Scientist: The target is a glyoxalase-like domain-containing protein.

Target sequence: MKGAFVLANNPGLYRQIEAVLVPAGGRTAADQTVQVEDKSGFLFTVFGVIGPEHDLRAAPTDVRGDVSGLDQSTATACWVECRSEALFVRWVRAIASRRPDPTWVLDGDGVLWSADSLDASGLVL

Starting minibinder sequence: SAERQRILKAAIAFLEDPFNRMKSAGFKSDDMTEEAHEELIAKLRARPPKSKREFLRLYRDFYEARQ

Structure prediction before any mutation:
């Protein structure tokens, strides 16, 4: 499964993501899961609970944009399964624009991005 | 290697939790078949990753190769 972590300092992150995706046609399941499909059939699936027992966030290898506000030790994380970098960037930017606090991404190559610096050509899912 | 076993345990939980949620919900996935899921877990048990970064790279490469 290709994907990345979406991070915030807000424990309500999953609920905030769900609130953006459901009006756009996202389908929900129990246990903090939401999936939306684009017109090409690409999926954007968010899993809200990344507990310490399955927290596989690696320390970042590089940084893009302003990440100074992130407290990685206490940040809330959602795992996102998404094969399309363009779809991922579009949804994360939309999510970030609707959230009151900063949104960050830790990608599959360990690069930590601010949401407003996401670049589909550099992002590794 | 207590660290390798800790990483392995977390990796298996990380794979099983989304897999079970998707299966229970009837959600489709671009990659995740039961056969792929079982194969990846078997590979991880045979050679536990030494770090979270190594796990995430193996995970990404596994599904990339199956496209």
């Amino acid at each position: 499964m290709k994907g990345a972590f979406v991070l915030a300092n807000n424990p309500g992150l999953y609920r905030q993501i769900e609130a953006v995706l459901v009006p756009a046609g996202g389908r929900t399941a129990a246990d903090q899961t939401v999936q939306v499909e684009d017109k090409s059939g690409f999926l954007f699936t968010v899993f809200g609970v990344i507990g310490p027992e399955h927290d596989l966030r690696a320390a970042p290898t590089d940084v893009r944009g302003d990440v100074s506000g992130l407290d990685q030790s206490t940040a809330t994380a959602c795992w996102v399964e998404c094969r399309s970098e363009a779809l991922f960037v579009r949804w994360v930017r939309a999510i970030a624009s609707r959230r009151p606090d900063p949104t960050w991404v830790l990608d599959g190559d360990g690069v930590l991005w601010s949401a407003d610096s996401l670049d589909a050509s550099g992002l590794v899912l | 290697s207590a660290e390798r076993q800790r990483i392995l345990k977390a990796a298996i939980a990380f794979l099983e939790d989304p897999f079970n949620r998707m299966k229970s919900a009837g959600f489709k996935s671009d990659d995740m078949t039961e056969e792929a899921h079982e194969e990846l877990i078997a590979k991880l048990r045979a050679r536990p990753p030494k770090s979270k970064r190594e796990f995430l790279r193996l995970y990404r490469d596994f599904y990339e190769a199956r496209q």

All structures and outcomes here are computed predictions, not measurements.

What does R21Q do in the binder's first helix?

Colleague: It gives a large predicted loss. Binder R21 forms a salt bridge with target D31, hydrogen-bonds to the backbone of target D31 and Q32, and rests against target F47. Glutamine is shorter and uncharged, so it probably cannot cover all these roles, and the mutant has no reliable placement on the target.

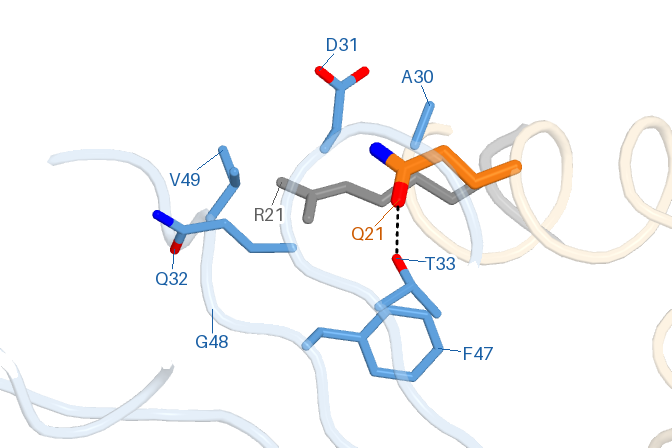
R21Q near target D31, Q32 and F47, with the old side chain gray, the new one orange and target residues blue. Here and below, any dashes link polar atoms that lie close in one sampled model; the text counts only contacts that most of the models share.

Scientist: What about A10L/F27M, in the first helix and the loop after it?

Colleague: That is a predicted loss, so the starting design remains the current lead. Binder A10 touches target L56, while binder F27 lies across target strand residues including R27, T33 and Q35. The mutant's pose is uncertain, and this pair alone cannot tell us which change is responsible.

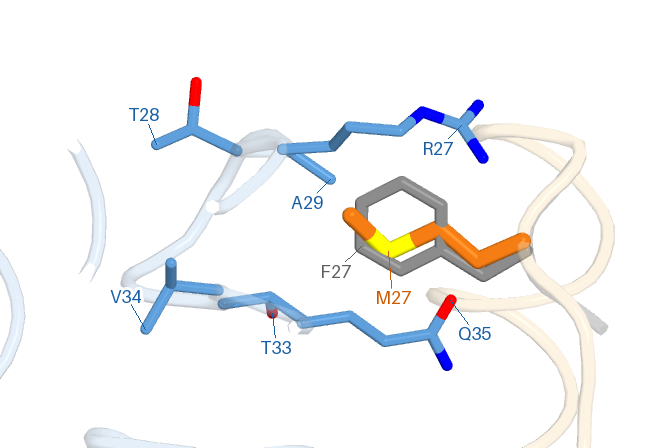
F27M beside target R27, T28, A29, T33 and Q35.

Scientist: And L56Q/Y63F, both in the third helix?

Colleague: A predicted gain makes this the current lead. Binder L56 only grazes the target, whereas glutamine hydrogen-bonds to the backbone of the target's own L56. Binder position 63 contacts target M1 with either ring. Elsewhere, binder D31 no longer sits near the like charge of target E81, and binder R60 stops touching target V124. The new hydrogen bond is a plausible cause, but neither change is isolated.

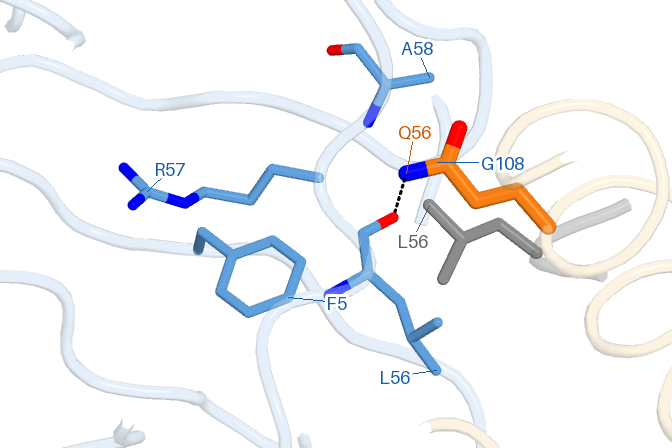
L56Q with target L56, R57 and A58.

Scientist: With those carried forward, how does D30Y fare in the loop?

Colleague: It comes out as a predicted loss. Tyrosine keeps the aspartate's contacts with target L43 and R83, reaches target C82 and adds a hydrogen bond to the L43 backbone. Those additions do not explain the result, though a negative charge may suit the neighbourhood of R83 better.

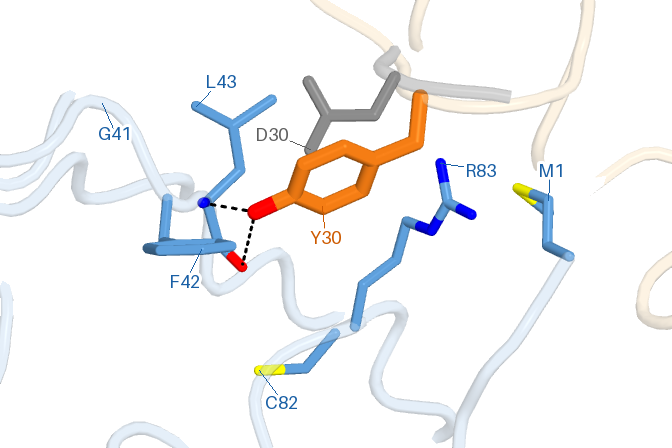
D30Y next to target L43, C82 and R83.

Scientist: What happens with F14M/F27D, in the first helix and the loop?

Colleague: The predicted loss is large. Binder F14 normally nestles among target F5, L56 and W79, a hydrophobic patch, and binder F27 covers the strands. With both rings gone, no convincing complex emerges. Either change could be responsible.

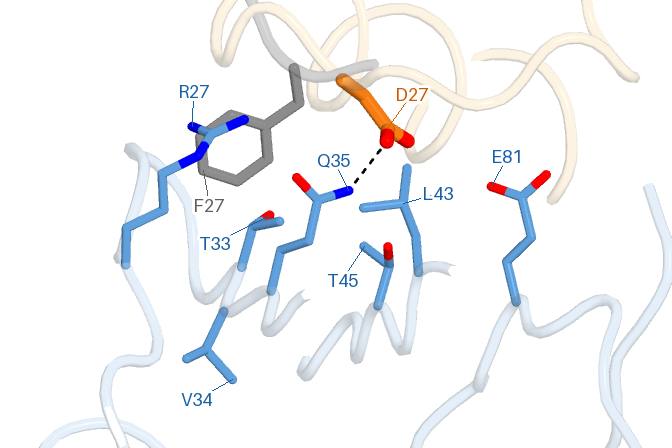
F27D among target R27, T33 and Q35.

Scientist: And F27A alone?

Colleague: Also a large predicted loss, with no dependable pose. Alanine's methyl group presumably cannot replace a broad ring spanning target R27, T28, A29, T33 and Q35. This shows that binder F27 matters in its own right.

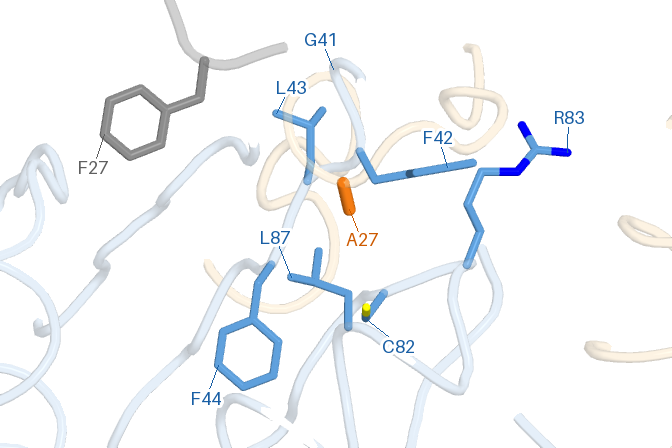
F27A laid onto the earlier design's pose, with target F42, L43 and R83.

Scientist: What does A11G do in the first helix?

Colleague: It brings a large predicted loss. Binder A11 only brushes target L56, and glycine makes no lasting contact. However, binder A10 and F14 also lose target L56, and binder K52 loses its hydrogen bond to the target D55 backbone. Glycine tends to destabilize helices, so it may loosen the support for these contacts.

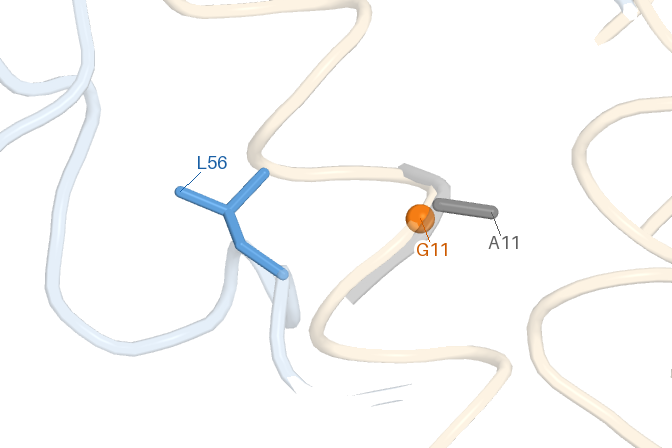
A11G beside target L56.

Scientist: How about F14S by itself?

Colleague: A large predicted loss follows, and the binder's placement becomes uncertain. Small, polar serine probably leaves target F5, L56 and W79 without the hydrophobic partner that phenylalanine provides.

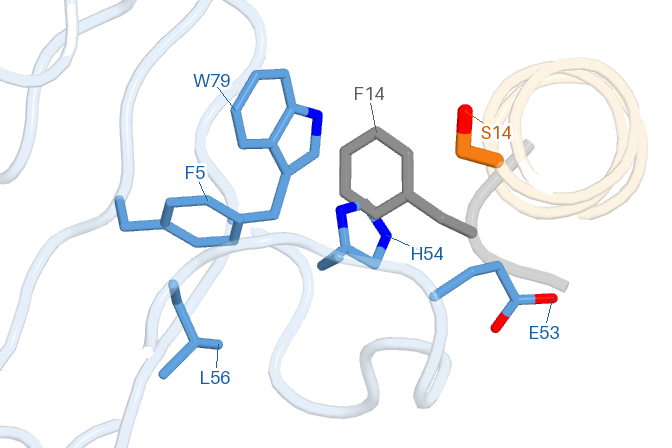
F14S with target F5, L56 and W79.

Scientist: What does serine do at binder position 21, in R21S?

Colleague: That too is a large predicted loss. In the current lead, the arginine hydrogen-bonds to the backbone of target D31, Q32 and G48 and leans on target F47. Serine seems far too short to span these sites, and no clear binding arrangement is predicted.

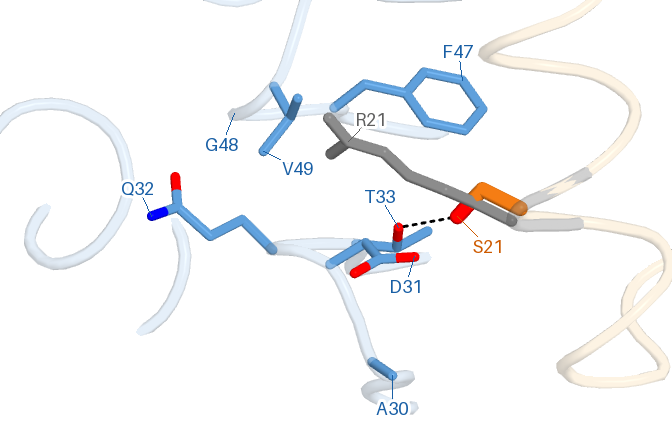
R21S near target D31, Q32, F47 and G48.

Scientist: And Q56S, in the third helix?

Colleague: The result is a large predicted loss. The hydrogen bond to the target L56 backbone disappears, and serine finds no stable partner. Binder A10 and F14 lose target L56, and binder K52 loses its bond to target D55. New contacts with target E81 and K2 do not compensate. Since leucine cannot hydrogen-bond through its side chain and serine is short, this position appears to want both polarity and reach.

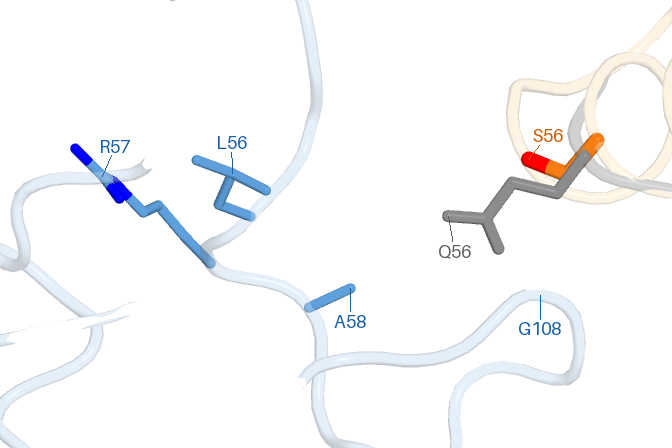
Q56S alongside target L56, R57 and A58.

Scientist: What about R60E/Q67E, toward the binder's C-terminus?

Colleague: Together they give a large predicted loss and leave the pose unresolved. In the current lead, binder R60 forms a salt bridge with target D109, while binder Q67 only skims target K2 and R83. Reversing the charge at 60 could turn attraction into repulsion, but its effect cannot be separated from that of Q67E.

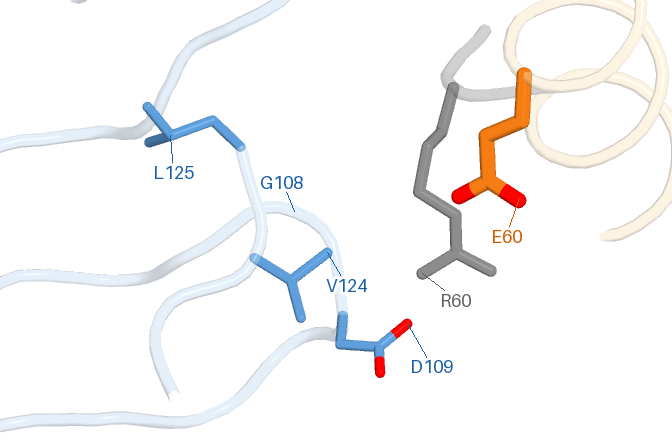
R60E with target G108, D109, V124 and L125.

Scientist: How does Y59Q fare in the third helix?

Colleague: It yields a predicted gain and joins the current lead. Glutamine gives up tyrosine's contact with target W79 but still touches target M1 and hydrogen-bonds to its backbone. Binder P18 now reaches M1 too, and binder D31 bonds to the target K2 backbone, although binder R60 loses its salt bridge. A slimmer polar side chain may let the target's N-terminus settle more snugly.

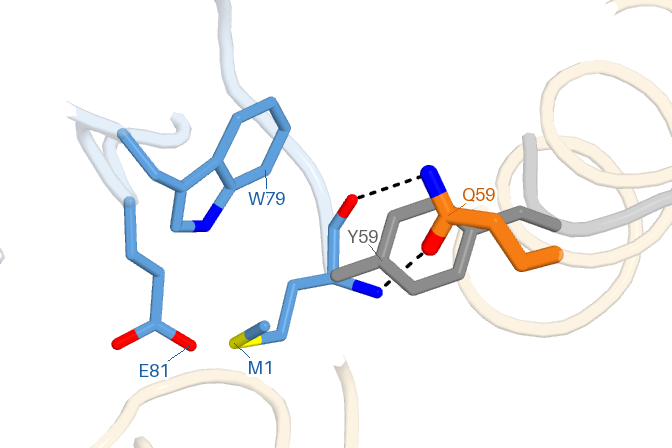
Y59Q near target M1, W79 and E81.

Scientist: On that background, what does R21N do?

Colleague: It produces a large predicted loss, without a trustworthy pose. Here the arginine bonds to the backbone of target Q32 and G48 and contacts target F47. Glutamine, serine and asparagine all fare badly, even when the lead lacks the original salt bridge. That suggests arginine's length and ability to donate several hydrogen bonds are important.

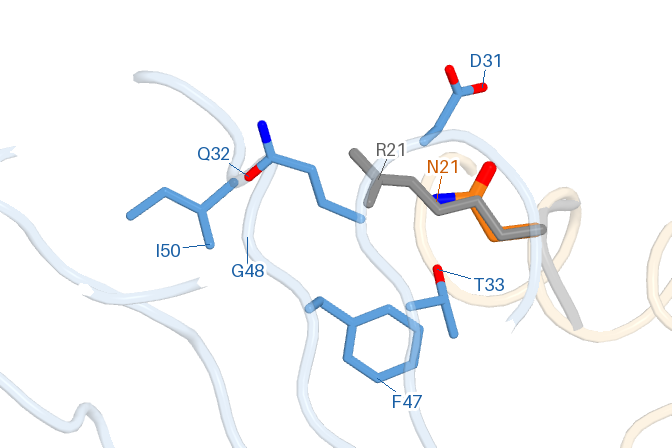
R21N beside target Q32, F47 and G48.

Scientist: And G26W, in the loop?

Colleague: Here the predicted loss is again large. Binder G26 has no persistent target contact, and the mutant cannot be placed reliably, so contacts offer no explanation. Tryptophan may crowd the interface, or the loop may need glycine's flexibility to position binder F27.

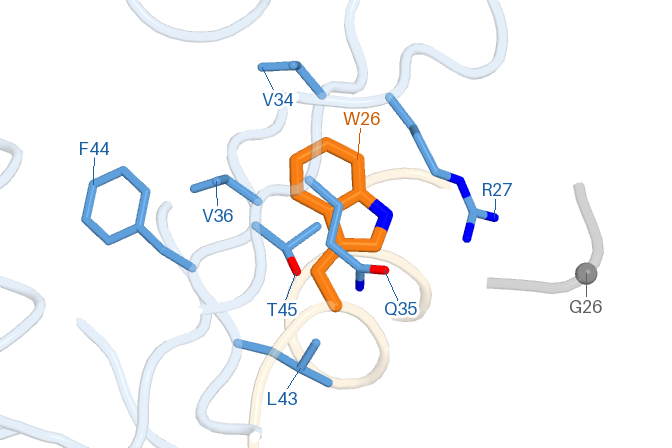
G26W laid onto the earlier design's pose, with target R27, Q35 and L43.

Scientist: What does A10L do on its own?

Colleague: This is a predicted gain, and it is carried into the current lead. Leucine keeps alanine's contact with target L56 and extends to target E53, plausibly filling space along that loop. Binder D31 gains contact with target R83, while binder R60 loses target G108. This points toward F27M as the problem in A10L/F27M, although the background has changed since then.

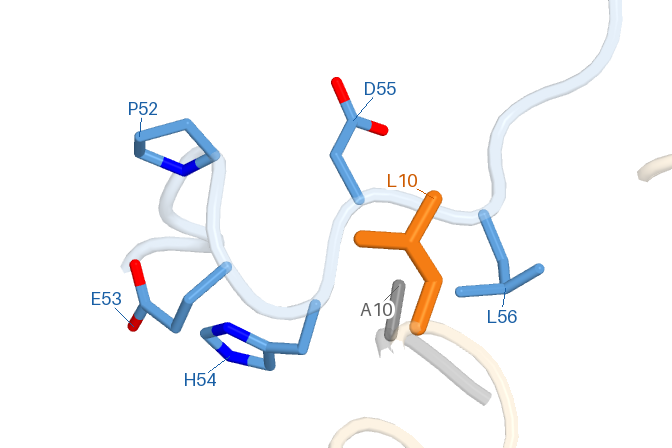
A10L next to target E53, H54 and L56.

Scientist: What about F14Y/F55L, in the first and third helices?

Colleague: The pair shows a large predicted loss, with no well-defined complex. Both phenylalanines contact target L56, and binder F14 also meets target F5 and W79. Tyrosine could bury a hydroxyl in that hydrophobic patch, and leucine could leave a gap, but neither effect is isolated.

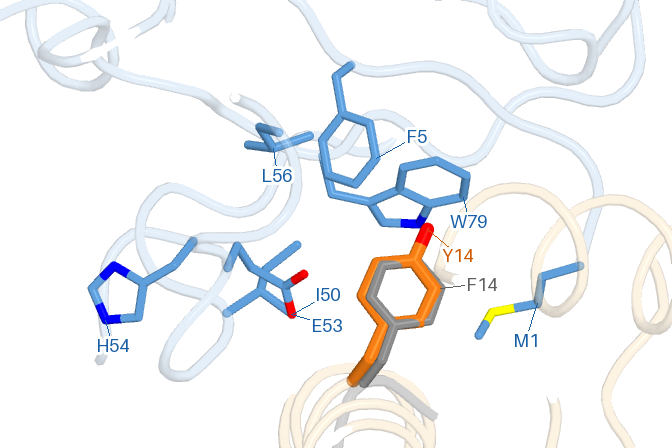
F14Y among target F5, L56 and W79.

Scientist: And Q59F, in the third helix?

Colleague: It leads to a large predicted loss and a doubtful pose. Both tyrosine and glutamine hydrogen-bond to the target M1 backbone from this position, which phenylalanine's side chain cannot do. Since tyrosine's ring is tolerated earlier, the missing polar group is a likelier cause than bulk alone.

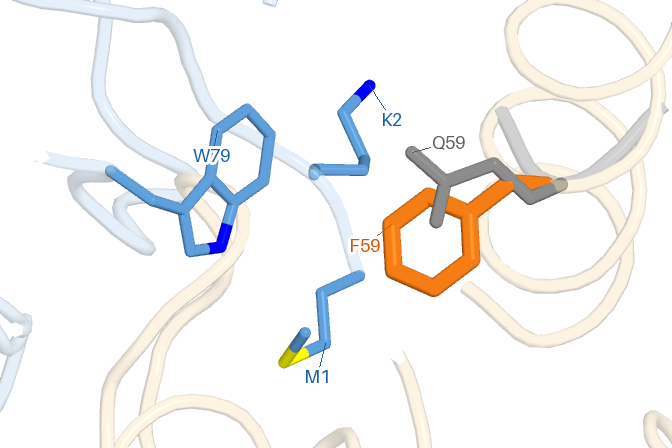
Q59F laid onto the earlier design's pose, with target M1, K2 and W79.

Scientist: Which design comes out best overall?

Colleague: The one carrying A10L/L56Q/Y59Q/Y63F, a large predicted gain over the start, with a confidently modelled interface.

Its sequence: SAERQRILKLAIAFLEDPFNRMKSAGFKSDDMTEEAHEELIAKLRARPPKSKREFQRLQRDFFEARQ

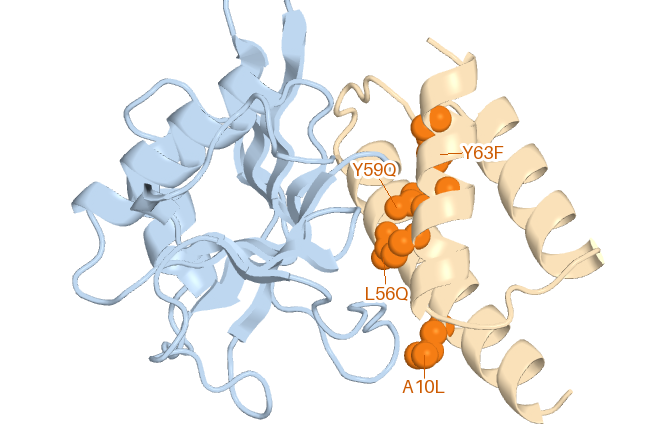
The whole final complex, with the target pale blue, the binder pale orange and side chains that differ from the start as orange spheres.

Scientist: So what does this target want from a binder?

Colleague: The predictions favor phenylalanine at binder position 14 against target F5, L56 and W79, another at 27 across the target strands, and arginine at 21 reaching the backbone around target Q32. They also favor leucine at binder position 10 and glutamines at 56 and 59, which hydrogen-bond to the backbone of target L56 and M1, respectively. Binder F55, R60 and F63 contact the target too, but the evidence for them comes only from paired changes.

They disfavor shrinking the side chains at binder positions 14, 21 and 27, a short serine at 56 and a purely hydrophobic ring at 59. They also argue against tyrosine for the aspartate at 30, glycine in the helix at 11 and tryptophan in the loop at 26, even though the last two positions make little direct contact with the target.